The starting design is a nanobody (VHH) of 117 residues that sits against a STAS domain-containing protein from Pseudonocardiaceae, with its CDR3 stretched alongside one of the target's β-strands.

Target sequence: MAASGVEVTVERRSAGLVVTHVLGEIDLLGVSVLRPCLEQLLTTARSLVLDFTETRYLSAAGLSLLLQTSSAARSRRLPWALAAARPVLRPIEVTGLAHTLPVYRDVSGAVDAVLSADTRISA

Starting nanobody: QLQLVESGGGLVQAGGSMRLSCAASGFSNLYIMGWHRQAPGKQRELVAKISSDGTKYDDSVKGRFTISRDNTKNTVYLQMNSLKVEDTAVYYCAAVIGGIKIRDEYWGQGTQVTVSS

Modelled complex:
């Protein structure tokens, strides 16, 4: 039988853009899979999009992981965003974290956002 | 890290043939390699893939396209015959590494294929 929790596809595009697709449920098992994956990507990606549009559930532990990811990305000045449908959007909205997390309704919008941020020229 | 570079695209008349190449550098143990295409305003779609379990083709290209792989050069090819205007798209090479829970996909920048009538 396939393992429960999440299935993760790390889509590594050119120019260091990484789009990480997360299917299934981000419960405790899902977090145990996703956390080490995100920790590695935060150090190696030039820009990061988390795709939760096929994710069916986000637990409190999952939301905590997203907040930790947000903090780590800010500290590393890593452009990042997430795309989400209703099962993930709703917990973010009801907890008031839509102001904190760079949430988009689809992957293309999230990608456009991180690529726009990544085009800044360093002095 | 794995890098994929597509080549071989261009302009061709309907009914013609074209061969795309995708050179992979880095890892030697690739589970799946394949080709996807994206026409303007449409989503990427699978064209063909090759793995240790064999090949798979989209129904629209069966009998016209052939995927093959040269493991000594870490290169995958797409031979495209009897090309149609509907085959016009950017063609992307993809390579997949990983197991059941975590899957790493690497994508090239794409090569344009344009089929004129």
């Amino acid at each position: 039988m396939a393992a429960s929790g999440v299935e993760v596809t790390v889509e590594r595009r050119s120019a260091g853009l990484v789009v990480t697709h997360v299917l299934g449920e981000i419960d405790l098992l899902g977090v145990s899979v996703l956390r080490p994956c995100l920790e590695q990507l935060l150090t190696t990606a030039r820009s990061l999009v988390l795709d939760f549009t096929e994710t069916r559930y986000l637990s409190a532990a999952g939301l905590s992981l997203l907040l930790q990811t947000s903090s780590a990305a800010r500290s590393r000045r890593l452009p990042w965003a997430l795309a989400a449908a209703r099962p993930v959007l709703r917990p973010i909205e009801v907890t008031g974290l839509a102001h904190t997390l760079p949430v988009y309704r689809d992957v293309s919008g999230a990608v456009d956002a991180v690529l726009s941020a990544d085009t800044r020229i360093s002095a | 890290q794995l890098q994929l570079v597509e080549s071989g695209g261009g302009l061709v008349q309907a009914g013609g043939s074209m061969r795309l190449s995708c050179a992979a550098s880095g890892f030697s143990n690739l589970y799946i390699m394949g080709w996807h295409r994206q026409a303007p305003g449409k989503q990427r779609e699978l064209v063909a893939k090759i793995s240790s379990d064999g090949t798979k083709y989209d129904d629209s290209v069966k009998g016209r396209f052939t995927i093959s792989r040269d493991n000594t050069k870490n290169t995958v090819y797409l031979q495209m015959n009897s090309l149609k205007v509907e085959d016009t798209a950017v063609y992307y090479c993809a390579a997949v590494i990983g197991g059941i829970k975590i899957r790493d996909e690497y994508w090239g920048q794409g090569t344009q294929v344009t089929v004129s009538s």

Residues are numbered sequentially along each chain, not by an antibody scheme. Backbone hydrogen bonds join the nanobody's Lys101, Arg103, Glu105 and Trp107 to a stretch of the target comprising Val8, Val10 and Arg12. Nanobody Asp104 and Tyr106 flank that same Arg12, Lys101 and Ile102 rest against Val33 in a target helix, and framework Arg44 forms a salt bridge with target Glu11. All structures and binding outcomes here are computed, not measured in the laboratory. Each variant changes the best nanobody so far, the incumbent, and is compared with it.

Tyr106→Gln replaces a CDR3 ring that lies against target Arg12 and hydrogen-bonds to it. For this variant, we would expect binding to be weaker than the incumbent's. No reliable bound arrangement emerges. Glutamine can still form hydrogen bonds, so the missing feature may be the broad aromatic face, which suits the flat guanidinium group of arginine.

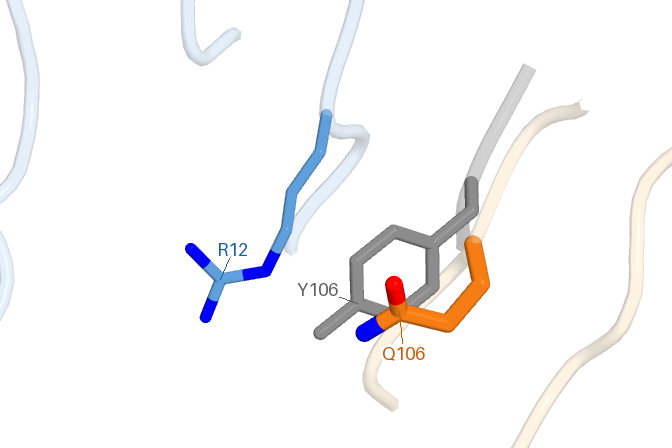
Tyr106→Gln beside target Arg12, with the old side chain in gray, the new in orange and the target in blue. Each close-up shows one of several predicted models, with close polar atoms joined by dashes; the text follows the consensus of the predictions, so the two can differ.

Arg103→Val + Tyr106→Lys alters the same tyrosine together with an arginine that pairs with the backbone of target Val8 and Val10 and leans on Thr9. Predicted binding is greatly diminished, and the nanobody's placement becomes uncertain. Lysine could repel target Arg12, although the effects of the two changes cannot be separated.

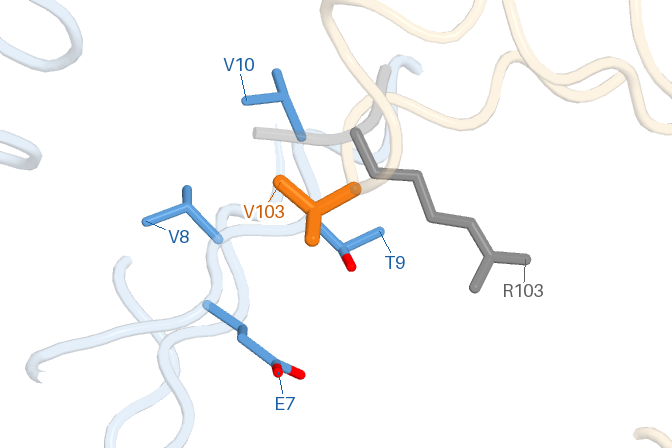
Arg103→Val, with the variant laid onto the earlier design's pose, near target Glu7, Val8, Thr9 and Val10.

Arg103→Asn + Glu105→Gly changes two residues that both touch target Thr9 and between them bond to the backbone of Val8, Val10 and Arg12. When the pair is introduced, the modelled complex is far weaker. Its geometry is unresolved, but shorter side chains and a flexible glycine may leave CDR3 less able to hold an extended strand.

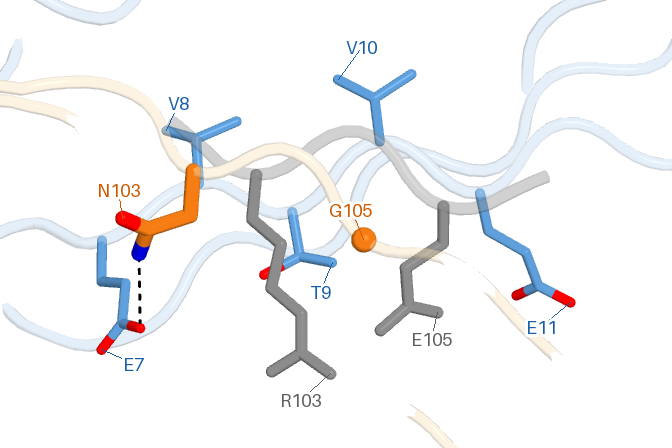
Arg103→Asn + Glu105→Gly alongside target residues Glu7 to Glu11.

Tyr106→Glu puts an acid in place of the ring that covers target Arg12. The prediction is a probable impairment, with no dependable pose. Glutamate could in principle form a salt bridge with arginine, yet opposite charge seems not to compensate for the lost aromatic surface.

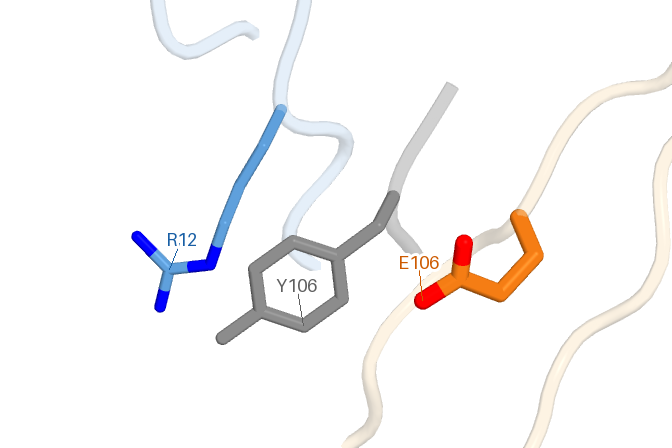
Tyr106→Glu next to target Arg12.

Ile100→Pro affects a CDR3 residue with no steady target contact, just ahead of the paired segment. It is a predicted loss for binding, and the starting design remains the incumbent. The complex is poorly defined; proline may restrict the backbone where the loop approaches the target strand.

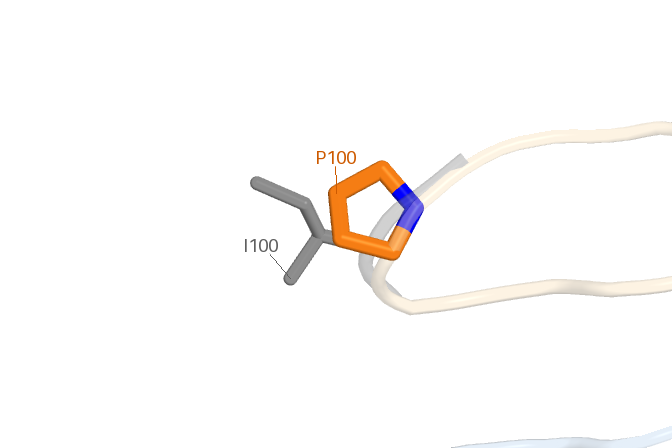
Ile100→Pro, with no target residue close enough to be drawn.

Tyr31→Asp lies in CDR1, where the tyrosine has no consistent contact with the target. We would expect this variant to bind more strongly than the incumbent, and it is carried forward. Asp31 makes no steady contact either, and nanobody Lys101 ceases to rest on target Val33. The contacts do not explain the gain, which may come indirectly from loop shape or overall charge.

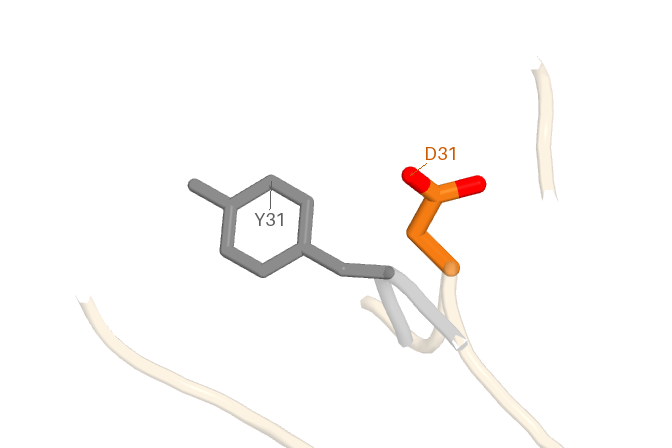
Tyr31→Asp, with the old binder laid onto the new pose and no target residue near enough to draw.

Ile32→Ser changes the neighboring CDR1 residue, which likewise has no stable hold on the target. Computed binding is diminished. Serine adds no lasting contact, so the interface offers no explanation, although isoleucine may help support the nanobody's own loops.

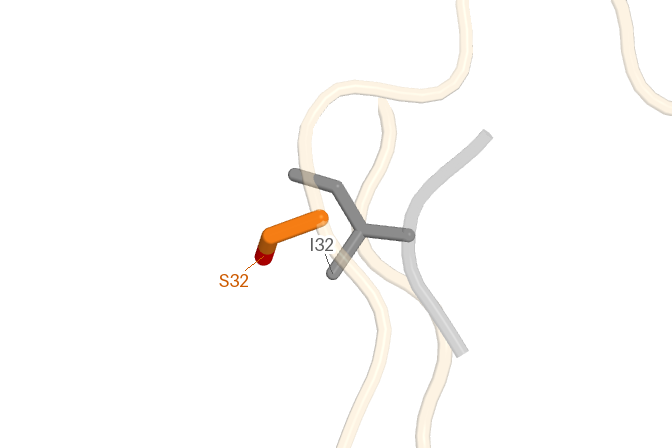
Ile32→Ser, with no target residue within drawing distance.

Lys101→Arg exchanges one positive side chain for another at a residue bonded through its backbone to target Val8. With arginine in place, the modelled complex is about as tight as before, and the incumbent stays. The bond to Val8 persists, as is reasonable for a main-chain interaction and two similar side chains.

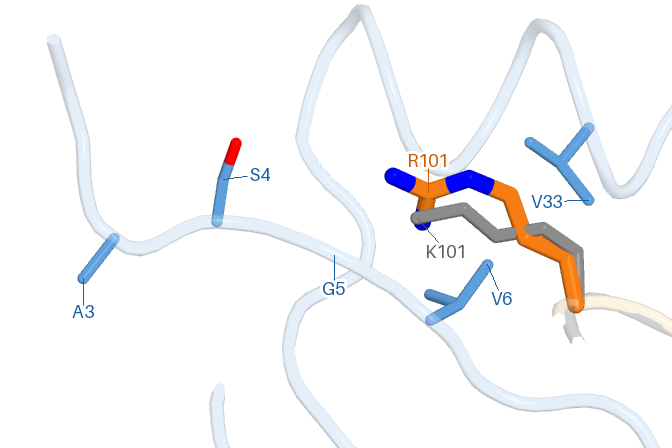
Lys101→Arg among target Ala3, Ser4, Gly5, Val6 and Val33.

Glu105→Tyr + Tyr106→His replaces both the glutamate that touches target Thr9 and pairs with Val10 and Arg12, and the tyrosine lying on Arg12. A severe impairment is predicted, with no trustworthy placement on the target. A bulky ring may fit poorly at 105, and histidine offers less surface at 106, but neither change is isolated.

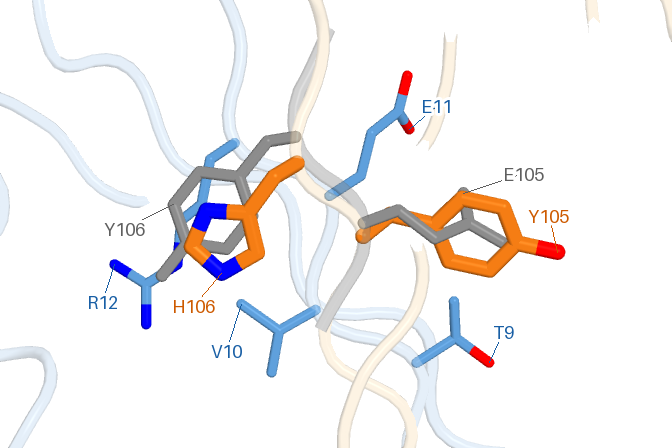
Glu105→Tyr + Tyr106→His opposite target Thr9, Val10, Glu11 and Arg12.

Ile102→Val shortens a side chain that touches target Val33. The change is roughly binding-neutral in the prediction and is not retained. Val102 rests against target Val8 instead, so one hydrophobic contact appears to substitute for another.

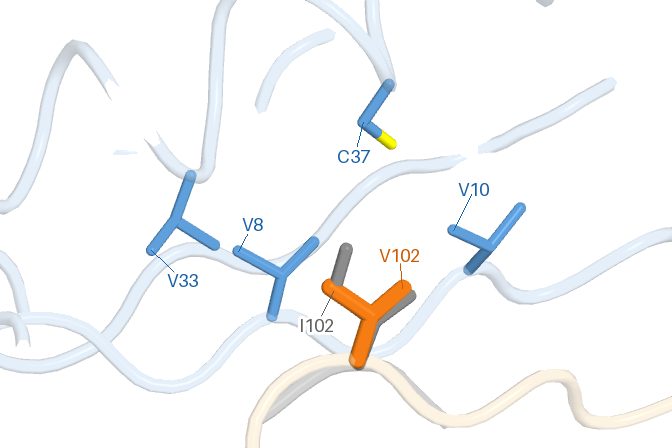
Ile102→Val with target Val8, Val10, Val33 and Cys37.

Ile100→Arg + Asp104→Trp changes a residue that only grazes target Glu7 and another that forms a salt bridge with target Arg12. We would expect binding to be far weaker than the incumbent's. The bound orientation is uncertain. Tryptophan cannot supply the salt bridge, which is a plausible cause, though Arg100 may also contribute.

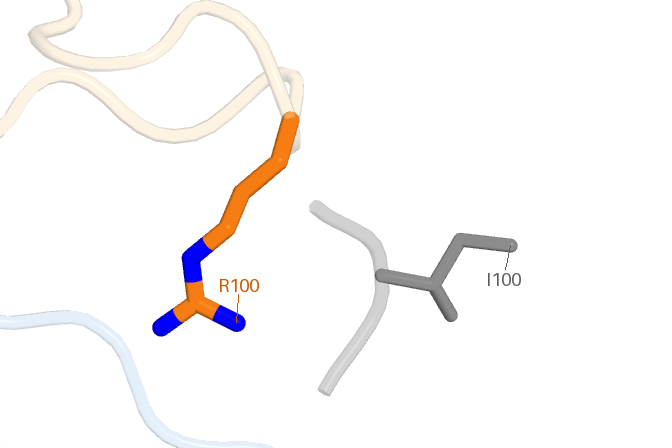
Ile100→Arg, with the variant laid onto the earlier design's pose and no target residue close enough to show.

Gly98→Leu adds a side chain at a CDR3 position without steady target contact. Predicted binding is enhanced, and this variant, which also carries Asp31, becomes the incumbent. Leu98 has no regular partner on the target, but nanobody Asp104 now packs against target Arg12 in addition to forming its salt bridge. Replacing a flexible glycine may steady the loop in its bound shape.

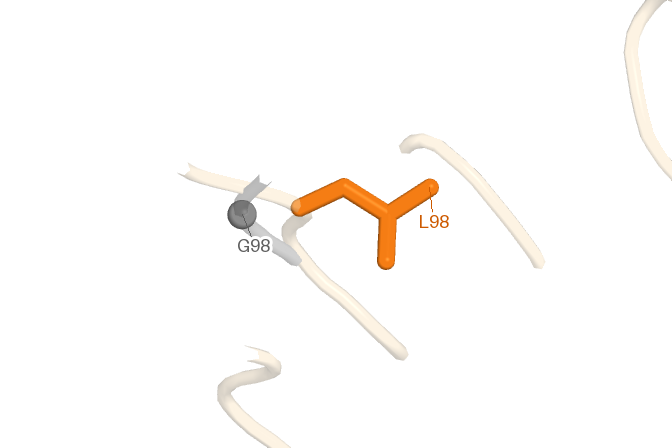
Gly98→Leu, with no target residue near enough to appear.

Arg103→Ser shortens the residue that lies over target Thr9 and pairs with Val8 and Val10. When serine is introduced, the computed complex is much weaker. The backbone bonds survive, but the Thr9 contact disappears, as does the packing of nanobody Asp104 against target Arg12 and of nanobody Gln109 against target Ser14. Nanobody Glu105 also comes close to the like-charged target Glu11. Arginine's length and charge may therefore help seat the whole segment.

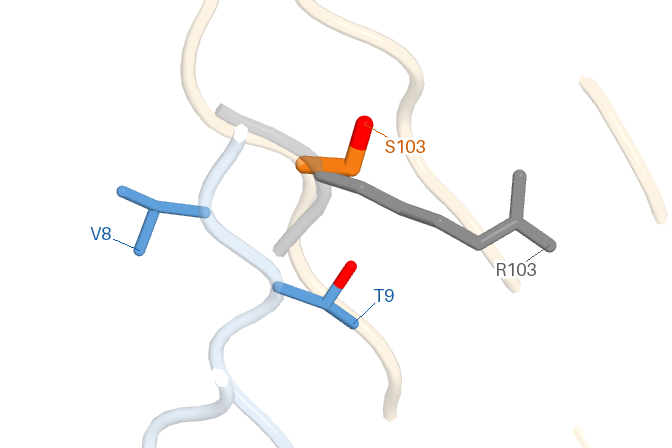
Arg103→Ser across from target Val8 and Thr9.

Lys101→Asn + Arg103→Asp alters two residues bonded to the backbone of target Val8. In this incumbent the lysine also touches target Val33, while the arginine engages target Thr9 and Val10. The predicted effect is a large impairment, without a settled pose. Losing Arg103 is a likely cause, given the serine variant, but the pair does not show what asparagine does alone.

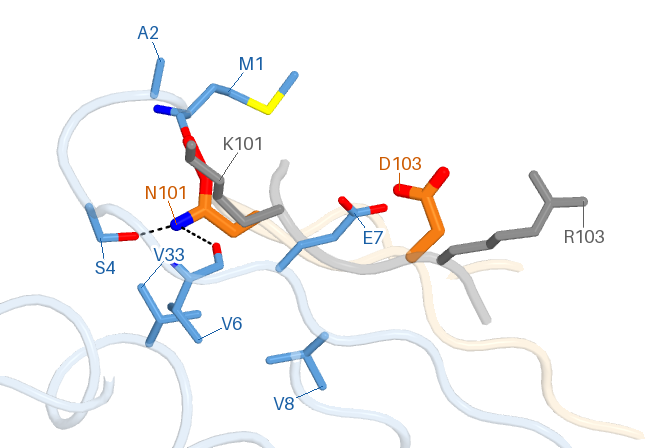
Lys101→Asn + Arg103→Asp near target residues including Ser4, Val6, Glu7, Val8 and Val33.

Asp104→Glu + Tyr106→Ser changes both side chains that press on target Arg12, one with a salt bridge and the other with a hydrogen bond. It is a large loss for modelled binding. Glu104 keeps the salt bridge but not the packing, and Ser106 scarcely reaches the arginine. Charge pairing alone appears insufficient when Arg12 is left largely uncovered.

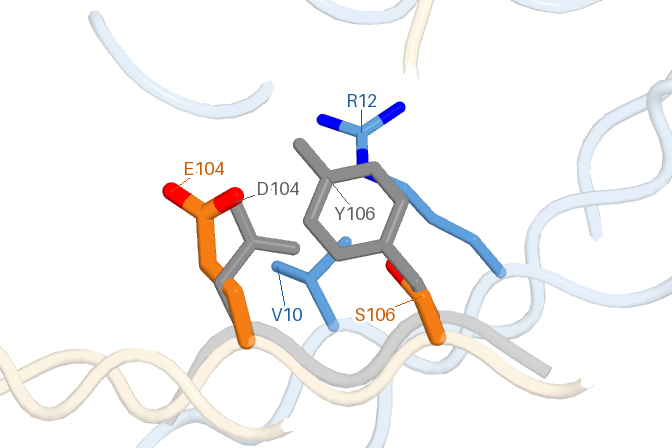
Asp104→Glu + Tyr106→Ser beside target Val10 and Arg12.

Lys101→Ile + Tyr106→Glu replaces the lysine that contacts target Val8 and Val33, along with the ring on target Arg12. We would expect far weaker binding than the incumbent's, and no clear binding mode is found. Glu106 was already unfavorable alone in the starting design, so it probably contributes; the role of Ile101 is unresolved.

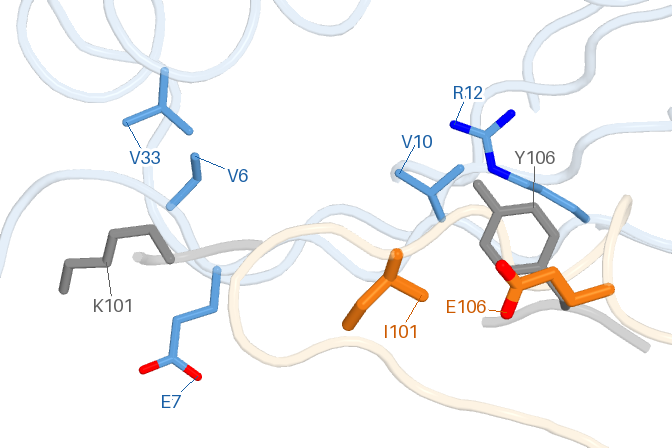
Lys101→Ile + Tyr106→Glu, laid onto the earlier design's pose, with target Val6, Glu7, Val10, Arg12 and Val33.

Lys101→Asn + Tyr106→Trp replaces the same two residues, the first contacting target Val8 and Val33 and the second target Arg12. Computed binding is enhanced, and both changes enter the incumbent. Asn101 keeps the lysine's contacts and adds hydrogen bonds to the backbone of target Ser4 and Val6. Trp106 lies against Arg12 without the tyrosine's hydrogen bond, and nanobody Gln109 loses its contact with target Ser14. A short amide suits exposed backbone and a broad indole suits arginine, so either change or both could account for the gain.

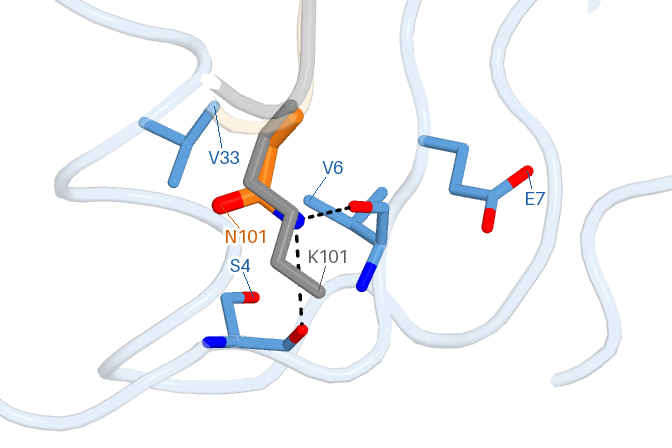
Lys101→Asn with target Ser4, Val6, Glu7 and Val33.

Arg103→Glu reverses the charge of the residue that pairs with target Val8 and Val10 and touches Thr9. With glutamate there, the predicted complex is far weaker. All of those contacts remain, so they do not explain the result. An electrostatic cause is plausible, since the target strand carries the acidic Glu7 and Glu11.

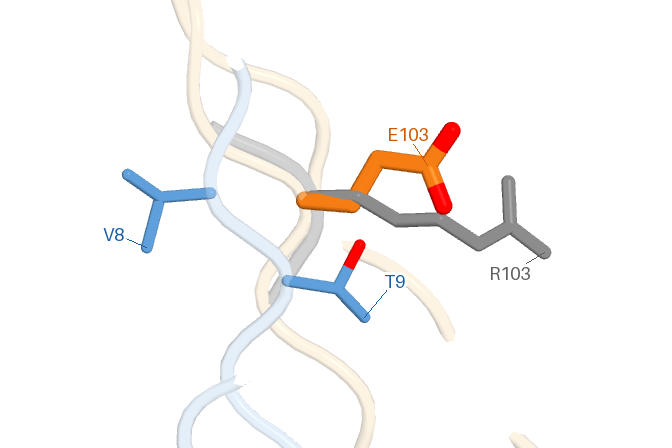
Arg103→Glu facing target Val8 and Thr9.

Glu105→Asn puts a shorter, neutral side chain on the residue that touches target Thr9 and pairs with Val10 and Arg12. The prediction is a large impairment. Asn105 retains only the backbone bond to Val10. Although nanobody Asp104 now touches target Val10, framework Arg44 loses its salt bridge to target Glu11 and framework Trp107 its backbone bond to target Arg12. This end of the pairing seems to fray, perhaps because asparagine is less suited to an extended strand.

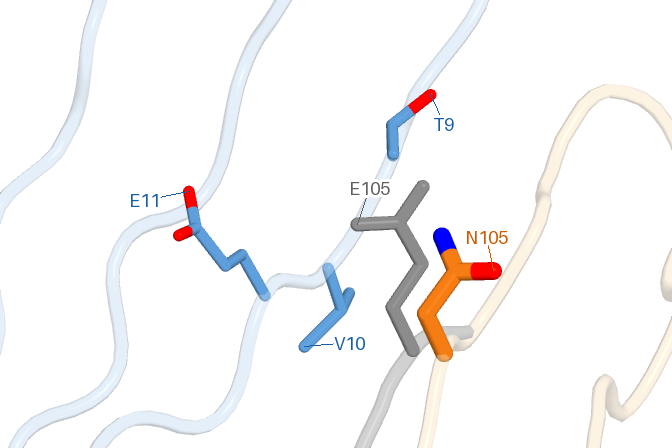
Glu105→Asn alongside target Thr9, Val10 and Glu11.

The highest-ranked design of the series carries Tyr31→Asp + Gly98→Leu + Lys101→Asn + Tyr106→Trp, and its predicted binding is far better than that of the starting design. Its interface is confidently modelled, with nanobody residues 101 to 107 running along the target strand and Arg44 bridging to target Glu11.

Final nanobody: QLQLVESGGGLVQAGGSMRLSCAASGFSNLDIMGWHRQAPGKQRELVAKISSDGTKYDDSVKGRFTISRDNTKNTVYLQMNSLKVEDTAVYYCAAVILGINIRDEWWGQGTQVTVSS

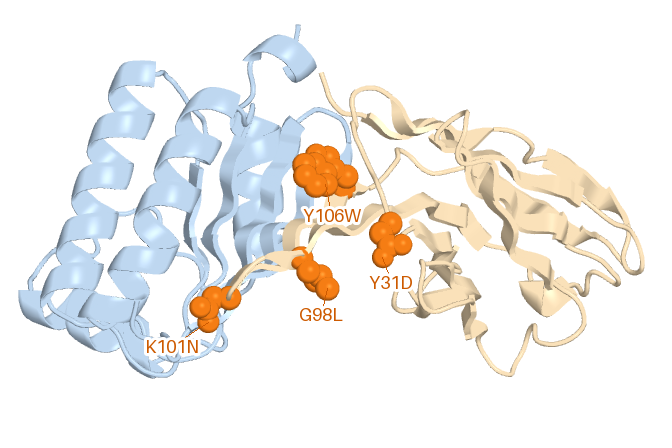
The whole final complex, with the target in pale blue, the nanobody in pale orange and the side chains that differ from the start as orange spheres.

Against this target, the predictions favor a binder that pairs its backbone with target Val8, Val10 and Arg12 through positions 101, 103, 105 and 107. Side chains still matter along this segment. Arginine is preferred at binder position 103, where serine and glutamate fare far worse despite keeping the backbone bonds, and glutamate is preferred at 105. Target Arg12 is best served by aspartate at binder position 104 and a large aromatic ring, tyrosine or tryptophan, at 106. Position 102 accepts either isoleucine or valine. At 101, lysine and arginine are comparable, while asparagine reaches additional target backbone and is favored in combination with Trp106.

Away from the direct contacts, the predictions favor Asp31, Ile32 and Leu98 in the binder, possibly for their effects on its loops. They argue against proline at 100, short or acidic residues at 103, asparagine at 105, and small or non-aromatic polar residues at 106.